# A minibinder against a Prevotellaceae PepSY-like protein

The starting design was a 66-residue minibinder that laid its second helix along a helix of its target, a beta-lactamase-inhibitor-like PepSY-like domain-containing protein from Prevotellaceae. All structures and outcomes here came from predicting each complex and assessing its interface by computer, rather than from measurement.

Target sequence: MRKAILGLCFMCATAVSARGIESIKFGTTYQEAVTNIKASLGEPTSSDTNVLTYKDVSFKGFTWNEITFRFKNGKLVEARCYMNQKNKRMATAKMSAIAKIMEKDYSMSMDYEDDGNLFYAGGTSPLGYGRLFTIFISPRNGVWTTQMRFGPFSI

Starting binder: MVVIISAEDAKEVLERLKKRLKENPDDELAEILEAYQEVFEITGESDIVVDEEDGEILLEILEEDQ

Here is the predicted structure of the unmutated complex.
Amino acid sequence: MRKAILGLCFMCATAVSARGIESIKFGTTYQEAVTNIKASLGEPTSSDTNVLTYKDVSFKGFTWNEITFRFKNGKLVEARCYMNQKNKRMATAKMSAIAKIMEKDYSMSMDYEDDGNLFYAGGTSPLGYGRLFTIFISPRNGVWTTQMRFGPFSI
Amino acid sequence: MVVIISAEDAKEVLERLKKRLKENPDDELAEILEAYQEVFEITGESDIVVDEEDGEILLEILEEDQ
């Protein structure tokens, strides 16, 4: 059983480790998710029962100021990636660059928030309906950020 | 609304921006150049997606006589 699991994981891990994001499997248990996340990103900057936090980490070809992974009922249900930007123009431009990279692997759509800001949504959620992630801009602690958010999923 | 600028036009307009800024410094144009030069490089010199205001500026620069 373990060899067969390793065989499947080897093929999945090869594809997942090439992209980093695909190593993150929502709905997995805390132990499985933490193992996979650490294999991809190393040791978290901080952790507790429900949240892993990474600061200043490279992921999917970009450097993120912060990534948080949130758990509910012992399962991974959310990931949020934050990138600080000098201003709104830089945040918007970086959002579109991330979307351009993500569209190589995921179906994408583009829309506008009620405040007129552009955002992107891509992929298909692990529930089979709704999107896997959104990419958007938002101020955070007085700084414009580019963000990518997975979930939260109602798993 | 967004403006999509082809990779070919993006390469041209970013070069014109560099030349213009050497001759006539401008804070807004410098910010635009910084934003879209980085994006252009990161995406492998692909088409760029630009908001309407920046798109108008870039298209005007692209249409100028050299």

Binder residues Glu28, Glu31 and Asp54 formed salt bridges with target Arg89, while Glu34 and Glu38 paired with target Lys86 and Lys94. Further along the binder helix, Tyr36, Val39 and Thr43 covered target Ala93, Ala97 and Lys100. The binder's N-terminus reached target Met110 and Tyr112.

Each variant was compared with its parent, the best design up to that point. All mutations were in the binder.

## The second helix and its flanking strands

The first variant combined p.Val2Leu, p.Glu31Met, p.Ile42Ala and p.Thr43Lys. Val2 had rested on target Met110, Glu31 had engaged Asn87 and Arg89, Ile42 had grazed Phe62, Lys94 and Ile101, and Thr43 had leaned on Ala97 and Lys100. Computed binding went down sharply, and the binder could not be placed reliably. Losing an acid and adding a lysine against a basic surface may have contributed, but no single mutation could be blamed.

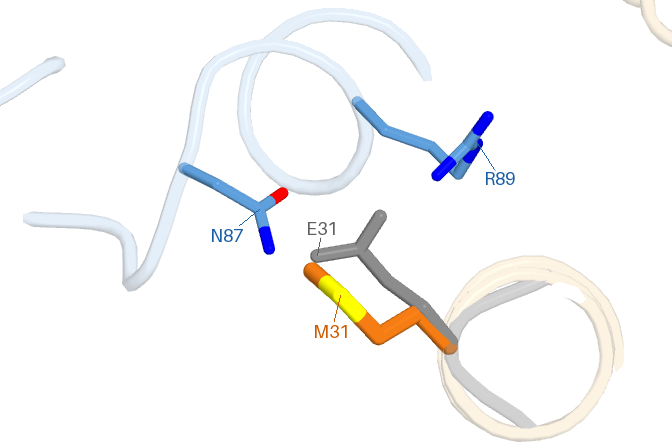
The p.Glu31Met site with target Asn87 and Arg89, the variant overlaid on the parent's pose (old side chain gray, new one orange, target residues blue). Each close-up shows one of several predicted models, with close polar atoms joined by dashes; the text goes by what most predictions agree on, which may be fewer bonds.

With p.Glu31Gln, a neutral amide replaced the glutamate that had hydrogen-bonded to target Asn87, paired with Arg89 and lain against both. The variant ranked lower. Gln31 made only a hydrogen bond to Arg89, suggesting that a similar shape could not make up for the missing charge.

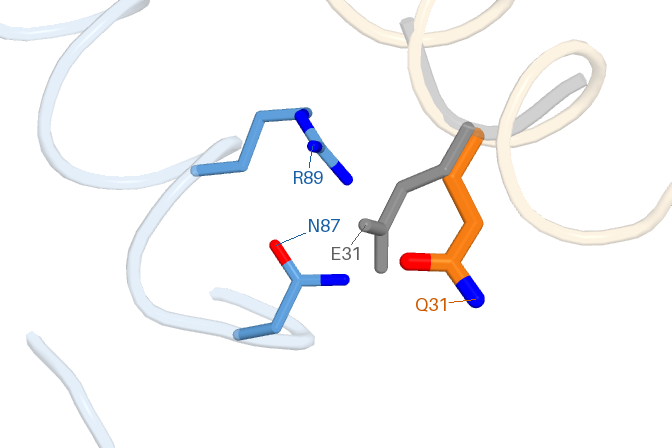
The p.Glu31Gln mutation beside target Asn87 and Arg89.

In a binder loop, p.Asp47Trp replaced an aspartate that had only brushed target Lys100. The modelled interface deteriorated. The tryptophan made no more of Lys100, although binder Ile42 gained contact with target Ala97. The ring apparently found nothing to offset the loss of a negative charge near the lysine.

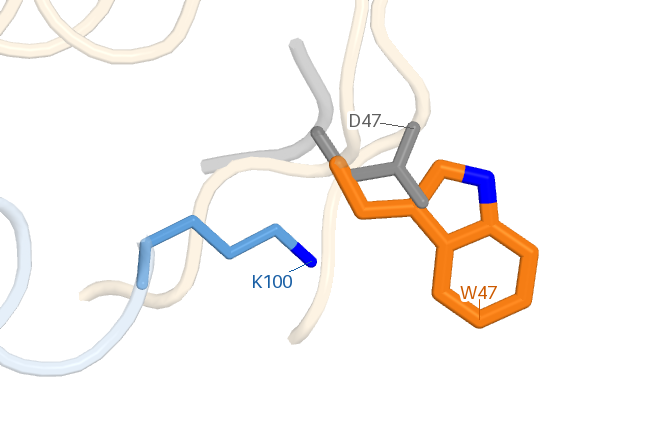
The p.Asp47Trp site and target Lys100, with the parent overlaid on the new pose.

On the binder's second strand, p.Val49Ala shortened a side chain that had sat against target Ser96. Computed binding fell. Ala49 scarcely reached target Ser96 and Tyr120, probably leaving this edge more loosely packed.

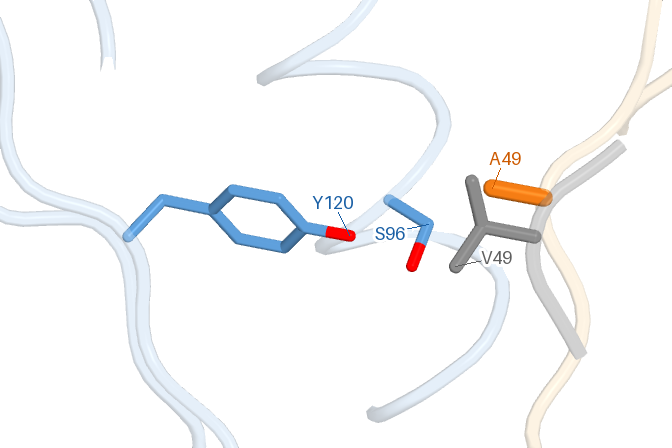
The p.Val49Ala mutation with target Ser96 and Tyr120.

## Around target Lys86, Asn87 and Arg89

The p.Ala35Asp variant put an acid where a methyl group had touched target Arg89. It ranked below the parent. Asp35 formed salt bridges with target Lys86 and Arg89 and a hydrogen bond to Asn87, but the binder shifted, losing its Glu28 salt bridge and its N-terminal contacts with target Met110 and Tyr112. Those losses seemed to outweigh the local gains.

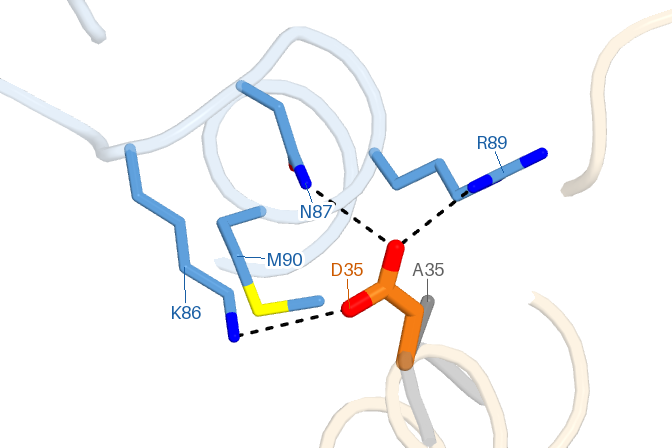
The p.Ala35Asp site among target Lys86, Asn87, Arg89 and Met90, with the parent overlaid on the new pose.

Glu34, which had paired with target Lys86 and rested on Met90, was changed by p.Glu34Ile. The modelled interface deteriorated badly. Ile34 had no salt bridge and hardly met Met90, so the long, charged glutamate had probably served both partners in a way a branched hydrocarbon could not.

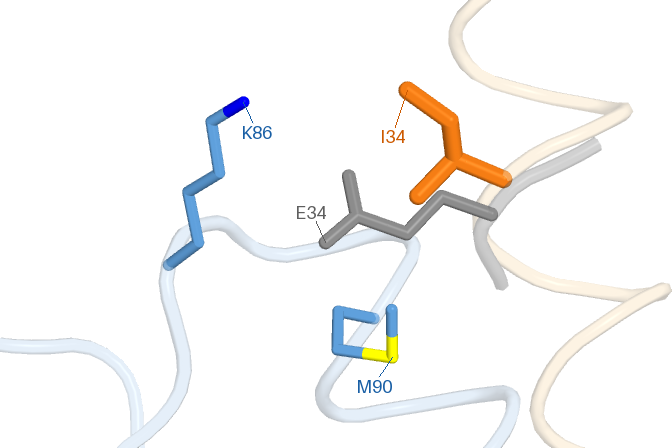
The p.Glu34Ile mutation near target Lys86 and Met90.

Next, p.Glu31Pro replaced the glutamate that held target Asn87 and Arg89. Computed binding dropped steeply. Pro31 merely grazed Arg89, and both the Glu28 salt bridge and the hydrogen bond from Met1 to target Tyr112 disappeared. Besides removing the charge, proline may have strained the helix, since it lacks a backbone amide hydrogen.

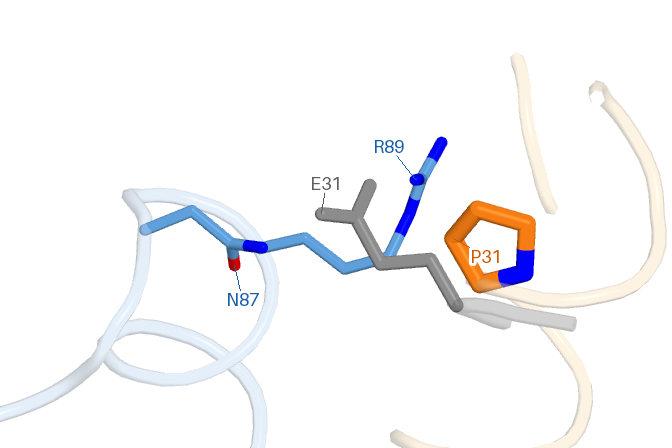
The p.Glu31Pro mutation with target Asn87 and Arg89.

Another variant carried p.Ile4Thr, p.Glu31Asp, p.Leu33Phe and p.Gly44Asp. Of the original residues, only Glu31 had steady partners, target Asn87 and Arg89. This combination ranked lower. Asp31 paired with target Lys86 instead, binder Ser46 and Val49 gained hydrogen bonds, and the helix lost contacts with target Ala93 and Ala97. Aspartate may have been too short for glutamate's role, though its effect was not isolated.

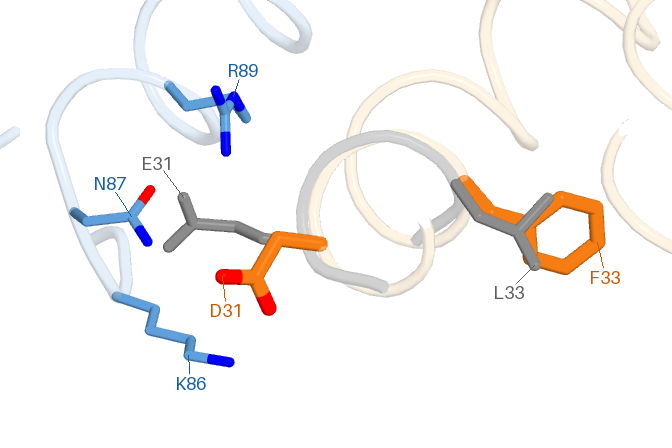
The p.Glu31Asp and p.Leu33Phe mutations with target Lys86, Asn87 and Arg89.

## Target Lys94 and the edges of the interface

The mutation p.Ile42Glu introduced an acid where isoleucine had skimmed target Phe62, Lys94 and Ile101. Computed binding went up, and this variant became the parent. Glu42 lay against Phe62 and Lys94 and formed a salt bridge with the lysine. Binder Glu38 and Val39 gained packing, while Thr43 drew away from target Ala97 and Lys100. A loosely used position had apparently found a complementary charge.

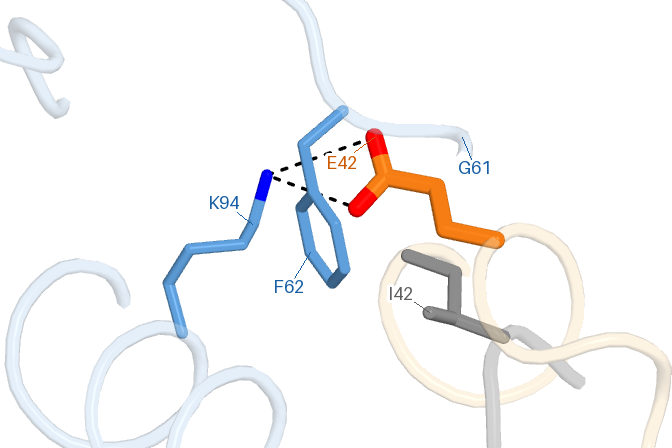
The p.Ile42Glu mutation beside target Gly61, Phe62 and Lys94.

On that parent, p.Asp47Lys reversed the charge of the loop residue at the fringe of target Lys100. The variant ranked far lower. Lys47 made a backbone hydrogen bond to Lys100 and other contacts appeared, but binder Glu31, Glu38 and Val39 lost packing against target Asn87, Met90 and Lys94. Repulsion from the basic target surface was a plausible cause.

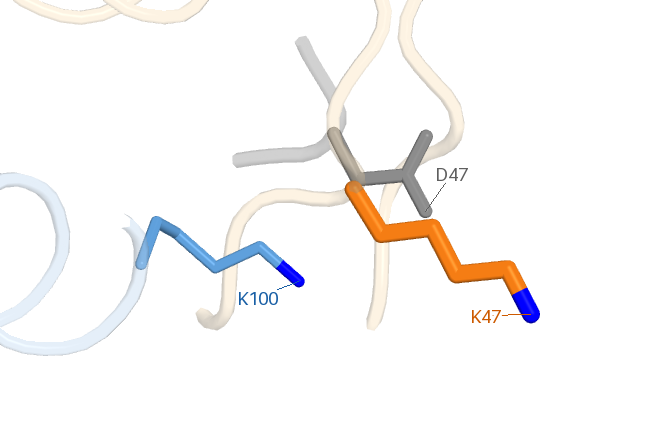
The p.Asp47Lys site and target Lys100, with the parent overlaid on the new pose.

Four helix mutations came together in p.Glu34Gln, p.Ala35Val, p.Tyr36Phe and p.Glu42Asp. Glu34 had contacted target Lys86 and Met90, Ala35 had met Arg89 and Met90, Tyr36 had covered Ala93, and Glu42 had held Phe62 and Lys94. The modelled interface worsened. Val35 and Asp42 kept their partners, but Gln34 traded its salt bridge for a hydrogen bond, Phe36 made no steady contact, and Val39 left target Lys94 and Ala97. Several modest losses may have added up.

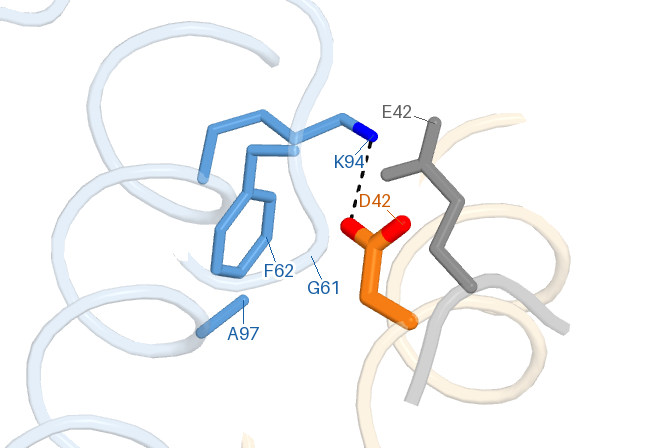
The p.Glu42Asp site with target Gly61, Phe62, Lys94 and Ala97.

Tried alone, p.Val2Leu enlarged the residue resting on target Met110. Computed binding went down. Leu2 touched both Met110 and Leu118 of the target, so the contacts did not explain the result.

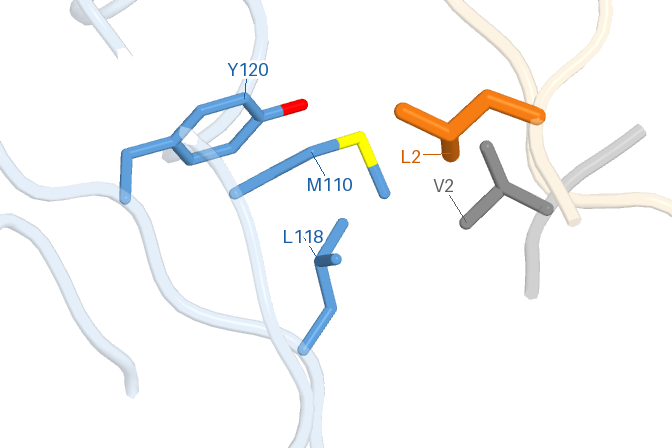
The p.Val2Leu mutation near target Met110, Leu118 and Tyr120.

The pair p.Ala35Met and p.Asp54Gln altered the alanine against target Arg89 and Met90 and an aspartate paired with Arg89. It ranked lower. Met35 kept the same partners, but Gln54 lost the salt bridge and Glu31 lost its packing. Either crowding or reduced negative charge around Arg89 could have been responsible.

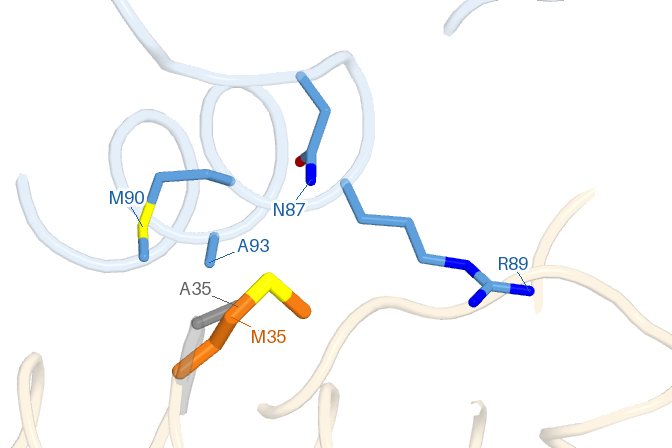
The p.Ala35Met site among target Asn87, Arg89, Met90 and Ala93.

In p.Met1Arg with p.Glu42Arg, arginines replaced the residue hydrogen-bonded through the backbone to target Tyr112 and the acid contacting Phe62 and Lys94. The modelled interface deteriorated. Arg1 retained the backbone bond. Arg42 touched Phe62 and hydrogen-bonded to the backbone of target Gly61, but put a positive charge beside Lys94, which likely turned attraction into repulsion.

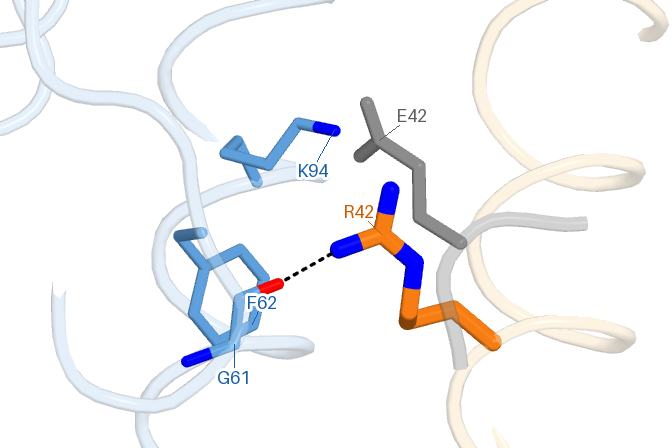
The p.Glu42Arg site with target Gly61, Phe62 and Lys94.

## The helix face from target Arg89 to Lys100

The mutations p.Ile32Glu and p.Ala35Met changed two nonpolar residues that had lain against target Arg89, with Ala35 also touching Met90. Computed binding fell a long way, and the prediction gave no dependable placement. The pair may have disrupted close packing along the arginine's side chain, although their effects could not be separated.

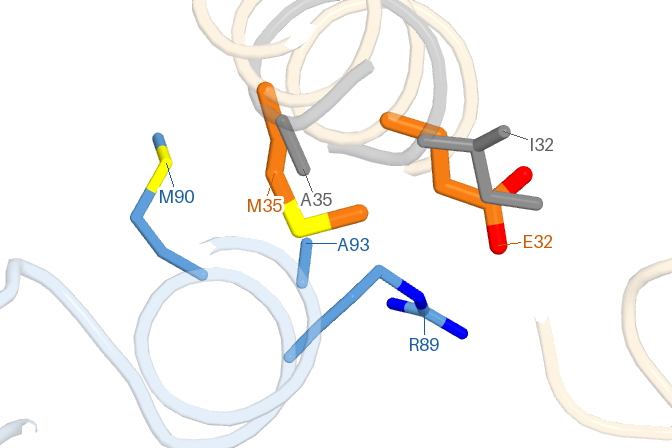
The p.Ile32Glu and p.Ala35Met sites with target Arg89, Met90 and Ala93, the variant overlaid on the parent's pose.

Next came p.Ala30Ser with p.Thr43Ile. Ala30 had no steady target contact, and Thr43 in this parent only brushed target Phe62 and Ala97. The variant ranked higher, and both mutations were carried forward. Ile43 settled against target Ala97 and Lys100 while Ser30 stayed out of the interface, though Glu38 and Val39 lost some packing. The larger nonpolar side chain plausibly suited the alanine and the lysine's hydrocarbon stem, but it was not tested alone.

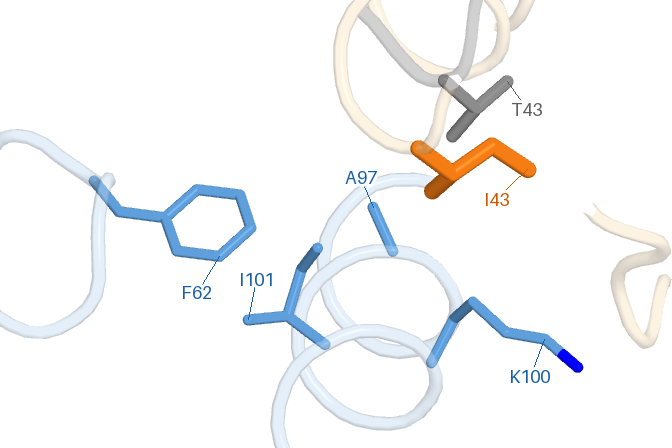
The p.Thr43Ile site with target Phe62, Ala97, Lys100 and Ile101.

A further variant combined p.Tyr36Trp, p.Val39Ala, p.Asp51Pro and p.Leu58Met. Tyr36 had touched target Ala93, Val39 had covered Ala93 and Ala97, Asp51 had rested on Thr92, and Leu58 had no steady partner. The modelled interface improved, and all four were kept. Trp36 spanned target Ala93 and Ser96, Ala39 retained Ala93, Pro51 stayed on Thr92, and Met58 remained uninvolved. Binder Glu42 lost its contact with target Phe62. A larger ring beside a smaller neighbour may have fitted the target helix better, but the gain belonged to the set.

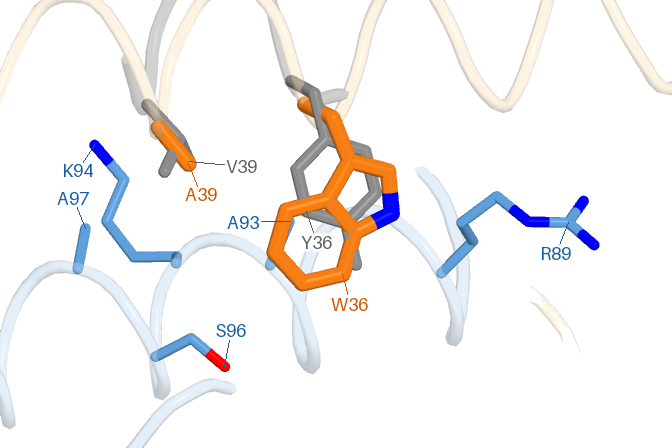
The p.Tyr36Trp and p.Val39Ala sites with target Arg89, Ala93, Lys94, Ser96 and Ala97.

## The whole interface

That last variant was the best overall and ranked far higher than the start. It carried p.Ala30Ser, p.Tyr36Trp, p.Val39Ala, p.Ile42Glu, p.Thr43Ile, p.Asp51Pro and p.Leu58Met.

Final binder: MVVIISAEDAKEVLERLKKRLKENPDDELSEILEAWQEAFEEIGESDIVVPEEDGEIMLEILEEDQ

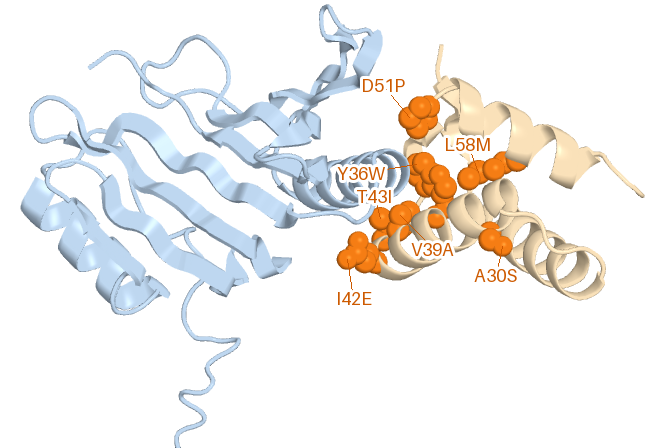
The final complex, with the target pale blue, the binder pale orange and side chains that differ from the start as orange spheres.

The predictions favored a binder helix with a nonpolar centre bordered by acids. Glutamates at binder positions 31, 34 and 42 met target Arg89, Lys86 and Lys94, respectively, and each was supported by a single-mutation comparison. Binder Glu28, Glu38, Asp47 and Asp54 completed the charge pairing. In the centre, the preferred design kept Ile32 and a small Ala35 against target Arg89, and used Trp36, Ala39 and Ile43 to cover the stretch from target Ala93 to Lys100, although those three arrived only in combinations. At the edges, valine was preferred to leucine at binder position 2 and to alanine at 49.

The predictions disfavored replacing Glu31 or Glu34, putting proline at 31, and placing tryptophan or lysine at 47. Variants with a positive charge at 42 or 43, or anything larger than alanine at 35, also ranked lower, mostly alongside other mutations. Extra salt bridges did not raise computed binding when the binder shifted and gave up its existing contacts.